Q: The target is an Smr domain-containing protein from Oscillospiraceae, with this sequence: MKAITRELNLELGRPTADEALRRLEAELEAARHMNTPLLKLIHGYGSSGKGGRIRTASRKYLLAQQEKGRIAAVVPGERFTIFDETTRRALQQYPHLRQDRDLERENMGVTFVFMRRF

The starting binder is a nanobody, numbered sequentially along its chain: QVQLVESGGGLVQAGGSLRLSCAASGFTLSDDLVYWYRQAPGKEREWVAAINYRKGRTRYADSVKGRFTISRDNAKNTVYLQMNSLKPEDTAVYYCNVLALPPRGPREEYWGQGTQVTVSA

Co-folded model of the target and the binder:
């Protein structure tokens, strides 16, 4: 049963940062309506020409949404580790995340978005 | 088939040292995450230390930083926890926990049966 994590590959189709951001906006709105508790964003970080910009735009947008109270928490992949307080709380609420391949990998190309407080 | 065997626990006086071992069999440690947890009677299991086996990067709980060291020996397929300057509050059953990374799919979780560490005043 994997219904509580929605994985979004924002690099799919080699979009511009603006195109990727518009998709993220739409997916976050859908997640609010569908009560999706957790999203995992794949946005890259490297020299692909668009991966680093997609990461930057996406994380800036997510911070703004968190400040507005529209999402509960944002965990960058580089902080997805048992040493991070937010991550420890998330692992208690969503134990299946212990099986996520990116745990303790400091993957700067992903970001976890938690829609509900825990 | 897959087994994790902890050893090296025992009784030690405060200020003493112990080295715990976690030997893996049934698979070869590679890109795995290896943790040490501990649990005192009547308390919740708490995380102690972690190592990314391939990269050798380590992290520690604040309560053990500077006293405990996690390390690996690839030739023996084994992870160690060196515990120095032991205190009575370190008394617990210590568990090895491996989050294995198969070629495909999610991580697979394994636990050892634990080894007792008792630190007397």
């Amino acid at each position: 049963m994997k219904a509580i994590t929605r994985e979004l590959n924002l690099e799919l189709g080699r979009p511009t940062a603006d195109e990727a951001l518009r998709r993220l906006e739409a997916e976050l709105e859908a997640a609010r309506h569908m009560n999706t508790p957790l999203l995992k964003l794949i946005h890259g970080y490297g020299s692909s020409g668009k991966g680093g910009r997609i990461r930057t735009a996406s994380r800036k947008y997510l911070l703004a949404q968190q400040e507005k109270g529209r999402i509960a928490a944002v965990v960058p992949g580089e902080r997805f580790t048992i040493f991070d307080e937010t991550t420890r709380r998330a692992l208690q609420q969503y134990p299946h995340l212990r099986q996520d391949r990116d745990l303790e990998r400091e993957n700067m190309g992903v970001t976890f978005v938690f829609m509900r407080r825990f | 088939q897959v087994q994790l065997v902890e050893s090296g626990g025992g009784l030690v006086q405060a200020g003493g040292s112990l080295r715990l071992s976690c030997a893996a069999s049934g698979f070869t440690l590679s890109d795995d995450l290896v943790y040490w947890y501990r649990q005192a009677p009547g308390k919740e299991r708490e995380w102690v230390a972690a190592i990314n086996y391939r990269k050798g990067r380590t992290r520690y709980a604040d309560s053990v930083k500077g006293r405990f060291t996690i390390s690996r020996d690839n030739a023996k397929n084994t992870v160690y926890l060196q515990m120095n300057s032991l205190k009575p509050e370190d008394t617990a059953v210590y568990y090895c926990n491996v989050l294995a990374l198969p070629p495909r799919g999610p991580r697979e979780e394994y636990w050892g049966q634990g080894t007792q560490v008792t630190v007397s005043a």

A: All the structures and binding effects here are computed, not measured.

Q: What does L29F + Y35G do in the binder's CDR1?

A: The calculation strongly favors it, and it becomes the working design. Binder Y35 rests against target I82; glycine gives up that contact, and binder L33 takes it up. Removing the bulky ring may let the surfaces settle together. Position 29 makes no lasting target contact with either side chain, but its contribution cannot be separated out.

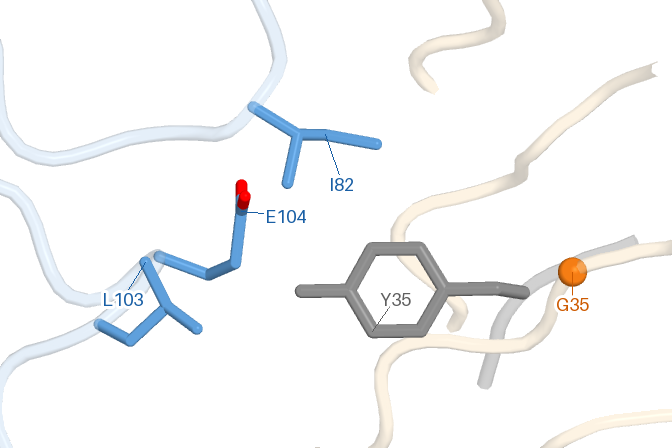
Y35G near target I82, L103 and E104, with the old side chain gray, the new one orange and target residues blue. Here and below, any dashes link polar atoms that lie close in one sampled model; the text goes by what most predictions agree on, which may be fewer bonds.

Q: And N52G + G105Y, in CDR2 and CDR3?

A: The predicted effect is strongly negative, and no reliable binding mode emerges. Binder N52 only grazes target F83 and E104, while the backbone of binder G105 hydrogen-bonds to target R101. Tyrosine might restrict a loop shape that glycine allows, though either substitution could be responsible.

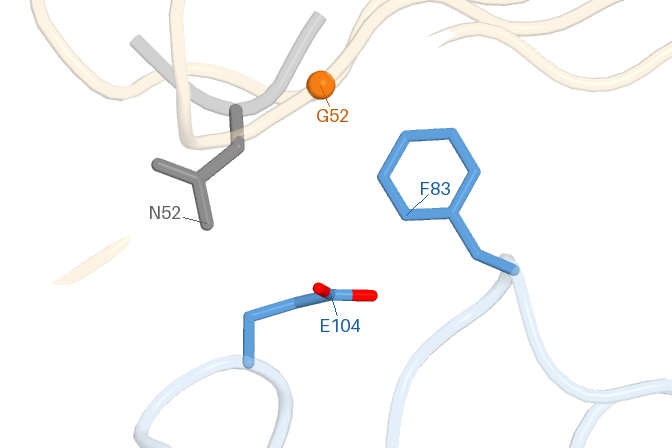
N52G beside target F83 and E104.

Q: How does N97K + P102V fare in CDR3?

A: It is predicted to be highly deleterious, leaving the complex uncertain. In the working design, binder N97 hydrogen-bonds to target R98, and the backbone of binder P102 to target R101. Lysine would bring positive charge toward an arginine, and valine would relax proline's constraint on the loop. Both are plausible costs.

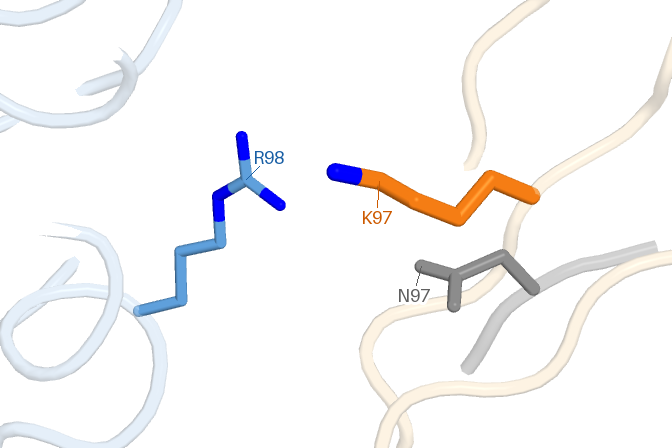
N97K with target R98.

Q: What about R59N + L101P?

A: This mutant is heavily disfavored by the calculation and cannot be placed with confidence. Binder R59, in CDR2, lies against target F83 and R88 despite sharing the latter's charge. Binder L101, in CDR3, nestles against target R101 and R105. Both replacements offer less reach for packing, and proline could also distort the loop.

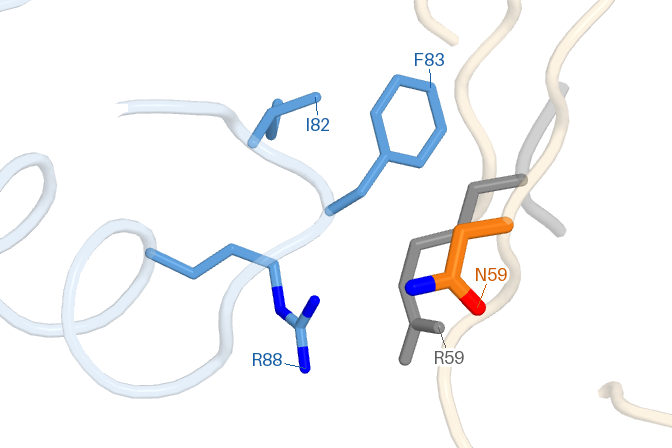
R59N near target I82, F83 and R88.

Q: What happens with R104S + E109D in CDR3?

A: The predicted effect is positive, so this is the new working design. Binder E109 forms a salt bridge with target R98; the shorter aspartate keeps it and adds a hydrogen bond to target Q99. Binder position 104 only brushes target R101, before and after. The added bond is a likely explanation, although shedding a positive charge near target arginines could also help.

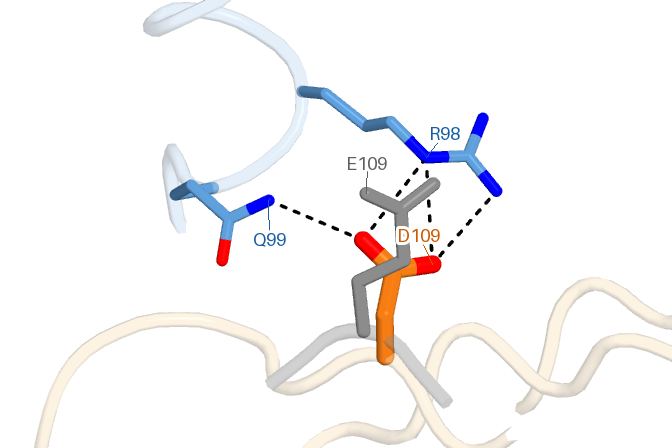
E109D with target R98 and Q99.

Q: And G105K alone?

A: It is predicted to be deleterious. Lysine loses the glycine's backbone hydrogen bond to target R101, finds no stable partner, and the binder shifts. Binder L33 gains packing with target F83 and E104, and binder W47 with target R88. However, binder D31 loses its salt bridge to target R105, and binder N52 its hydrogen bond to target E104. Glycine's small size or backbone freedom seems to matter here.

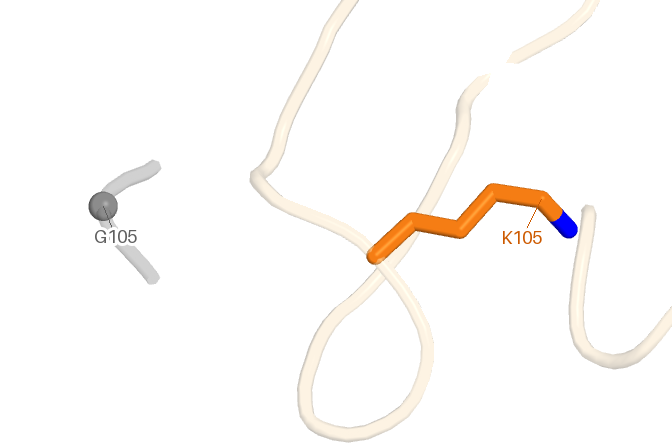
G105K, with the old binder laid onto the new pose and no target residue close enough to draw.

Q: What is the result of L101R + D109H?

A: The calculation disfavors it by a wide margin, and yields no dependable arrangement of the chains. The binder's new arginine would face target R101 and R105, where leucine packs without charge repulsion. Histidine, meanwhile, lacks the negative charge that pairs binder D109 with target R98. Both probably suit this basic surface poorly.

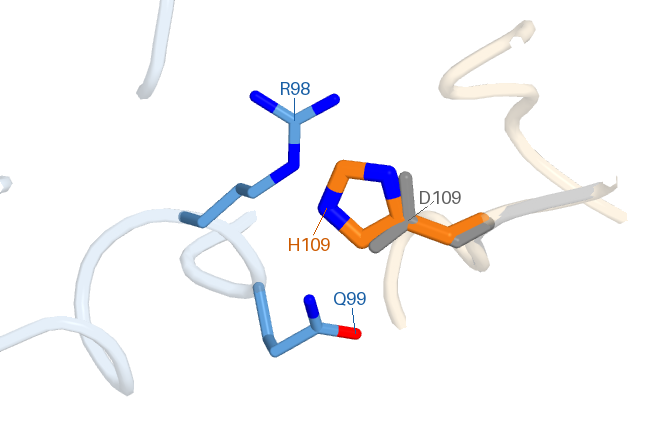
D109H near target R98 and Q99, with the mutant laid onto the earlier design's pose.

Q: How about V34I + D109E?

A: The predicted effect is negative. Binder position 34, in CDR1, stays out of regular contact with the target. Glutamate at binder position 109 retains the salt bridge to target R98 but drops the hydrogen bond to target Q99. That supports the idea that aspartate's length fits better, though V34I might have an indirect effect.

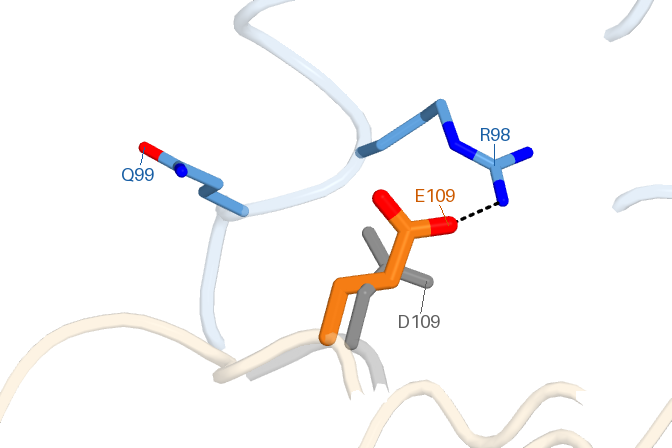
D109E beside target R98 and Q99.

Q: What does D31Y + L99F give?

A: A large negative effect is predicted, with no trustworthy model of the complex. Tyrosine in CDR1 removes the charge that links binder D31 to target R105. In CDR3, binder L99 sits against target R98, where a larger, rigid ring may not fit. The pair does not reveal which matters more.

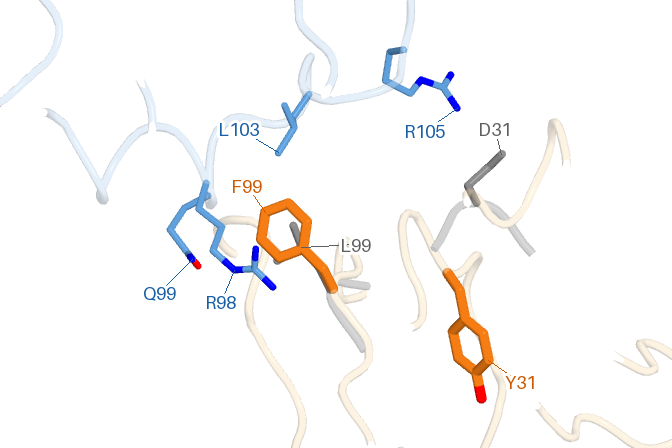
L99F and D31Y near target R98, Q99, L103 and R105, with the mutant laid onto the earlier design's pose.

Q: And G35E in CDR1?

A: It is favored by the calculation and is carried forward as the working design. Where glycine has no lasting contact, glutamate forms a salt bridge with target R98, the likely source of the gain. Binder L33 adds packing with target F83 and E104, and binder R107 with target L103. Binder D31 loses its bridge to target R105, but a potentially repulsive approach of binder R54 to that arginine also disappears.

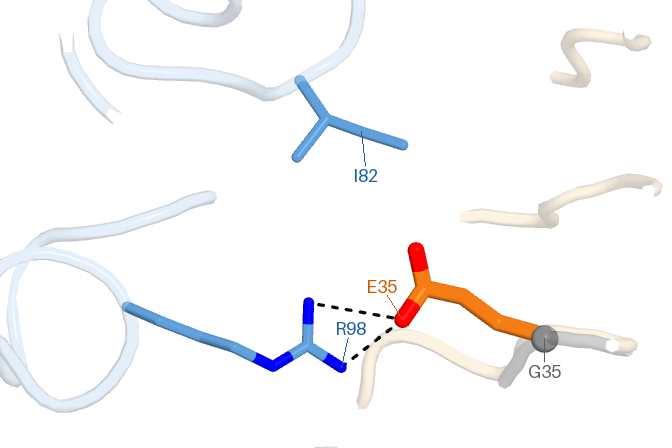
G35E with target I82 and R98.

Q: What follows from L101Q + D109R?

A: It is predicted to be severely deleterious, and the binder's placement becomes unclear. Glutamine puts a polar group where leucine packs against target R101 and R105. Arginine at binder position 109 reverses the charge facing target R98, presumably turning attraction into repulsion.

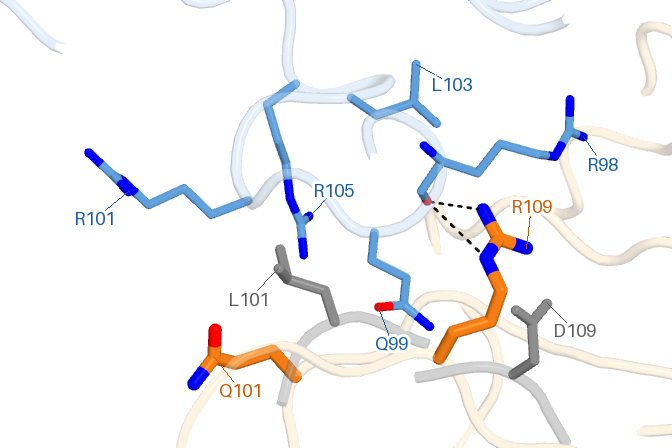
D109R and L101Q near target R98, Q99, R101, L103 and R105.

Q: How does I51L + R59V do in CDR2?

A: The calculation disfavors it. Valine still touches target F83 but no longer reaches target R88. Binder position 51 loses its faint contact with target F83, and binder L33 also comes away from that ring. The lost packing may outweigh any relief from separating binder R59 and target R88.

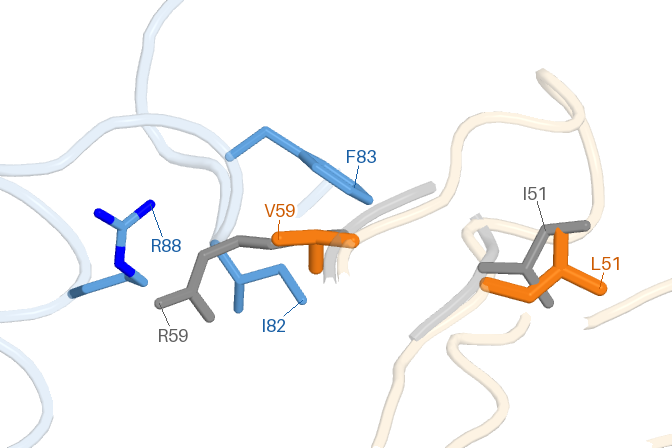
R59V and I51L near target I82, F83 and R88.

Q: What about L101P + D109E?

A: The predicted effect is strongly negative. Proline loses leucine's packing with target R101 and only skims target R105. Binder P102 now leans on target R101, but both it and binder P103 lose their backbone hydrogen bonds to that residue. Glutamate keeps the bridge to target R98 without the bond to target Q99, and binder D31 regains its bridge to target R105. Since D109E costs less when paired with V34I, the proline looks like the larger problem.

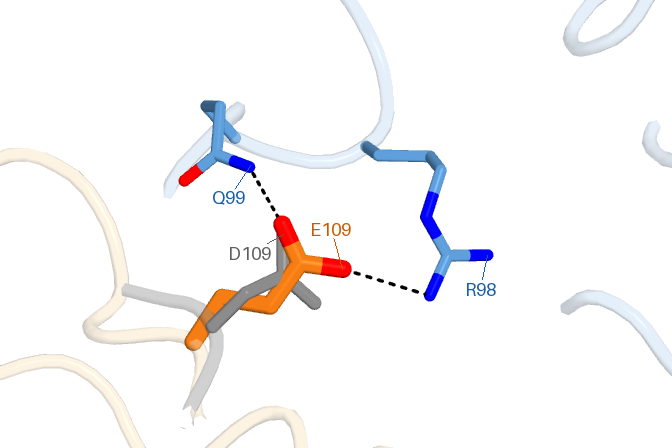
D109E next to target R98 and Q99.

Q: And L33F + T58I, in CDR1 and CDR2?

A: This mutant is strongly disfavored by the calculation. Phenylalanine keeps leucine's contacts with target I82 and E104 but loses target F83. Binder position 58 only grazes target F83 either way, and binder D31 recovers its bridge to target R105. The ring may fit less well than leucine, but these modest contact changes do not explain so large a drop.

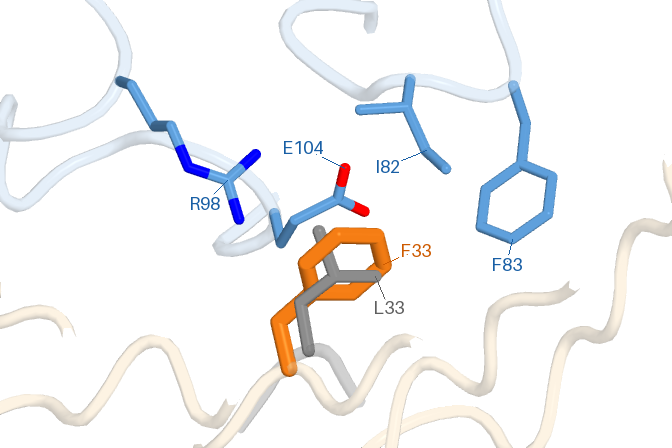
L33F among target I82, F83, R98 and E104.

Q: What does L101E + G105D do?

A: It is predicted to be highly deleterious. Glutamate trades leucine's packing for a salt bridge with target R105, and binder R107 gains a hydrogen bond to the backbone of target D100. Yet binder positions 102, 103 and 105 all lose their backbone bonds to target R101, and binder P106 leaves target Q99. Complementary charge apparently cannot make up for disturbing the fit of CDR3.

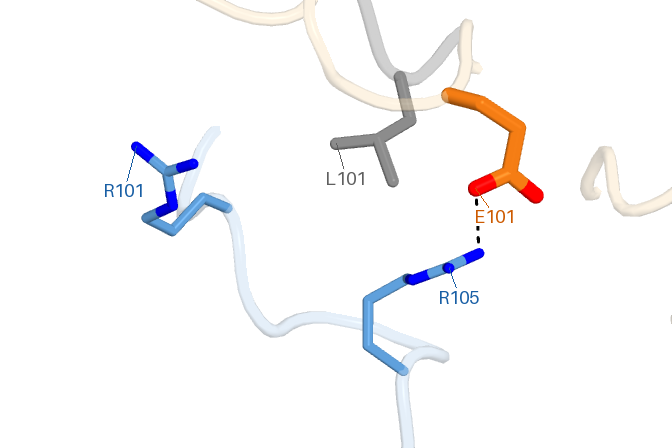
L101E with target R101 and R105.

Q: And L99K alone?

A: The predicted effect is large and negative. Lysine still lies against target R98, but now brings a like charge close to it. Binder N97 loses its hydrogen bond to that arginine, and binder D109 its salt bridge. Binder L33 also loses target F83, while binder D31 regains target R105. Repulsion probably disrupts the network around target R98.

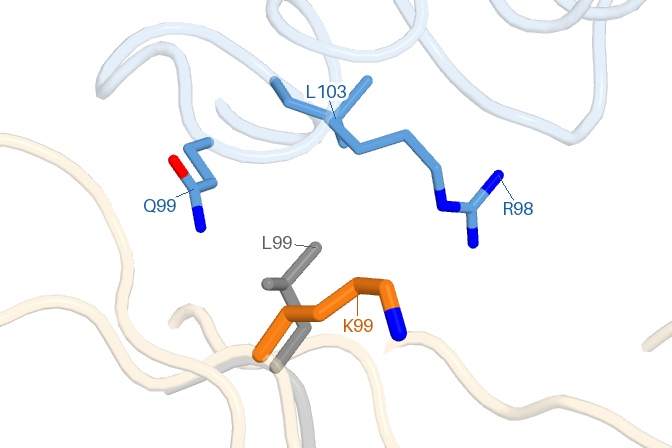
L99K near target R98, Q99 and L103.

Q: Which design comes out best overall?

A: The G35E mutant, which differs from the start by L29F + Y35E + R104S + E109D. The calculation favors it strongly over the starting nanobody and models its interface with confidence.

Its sequence is: QVQLVESGGGLVQAGGSLRLSCAASGFTFSDDLVEWYRQAPGKEREWVAAINYRKGRTRYADSVKGRFTISRDNAKNTVYLQMNSLKPEDTAVYYCNVLALPPSGPREDYWGQGTQVTVSA

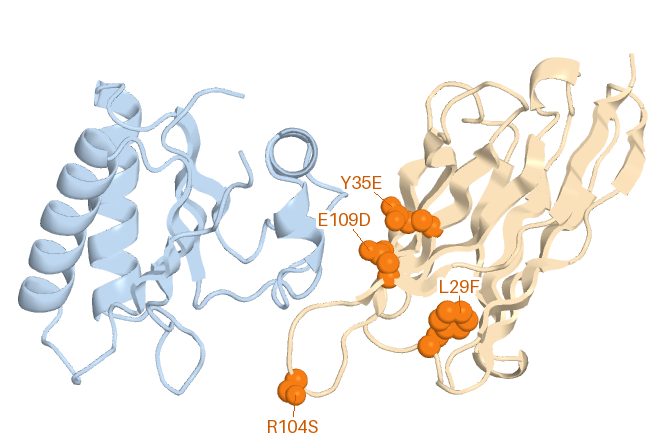
The whole final complex, with the target pale blue, the binder pale orange and side chains that differ from the start as orange spheres.

Q: What does this target want from a binder?

A: The predictions favor surrounding target R98, a helix residue, with complementary side chains: acids at binder positions 35 and 109, a hydrogen-bonding asparagine at 97 and leucine at 99. Aspartate appears best at 109 because it also engages target Q99.

Along the adjoining target loop, they favor keeping binder L101 and the CDR3 shape that lets P102, P103 and G105 bond to target R101 through their backbones, with binder P106 and R107 against target Q99. Every mutant replacing binder L101 fares much worse, although each carries another substitution. At target I82 and F83, they favor binder L33, supported by the long R59 side chain against F83. The bridge from binder D31 to target R105 appears dispensable.

The predictions argue against positive charge beside target R98, replacing binder G105, and gaining a salt bridge at the expense of CDR3's packing and backbone bonds. More tentatively, they disfavor aromatic rings at binder positions 33, 35 and 99.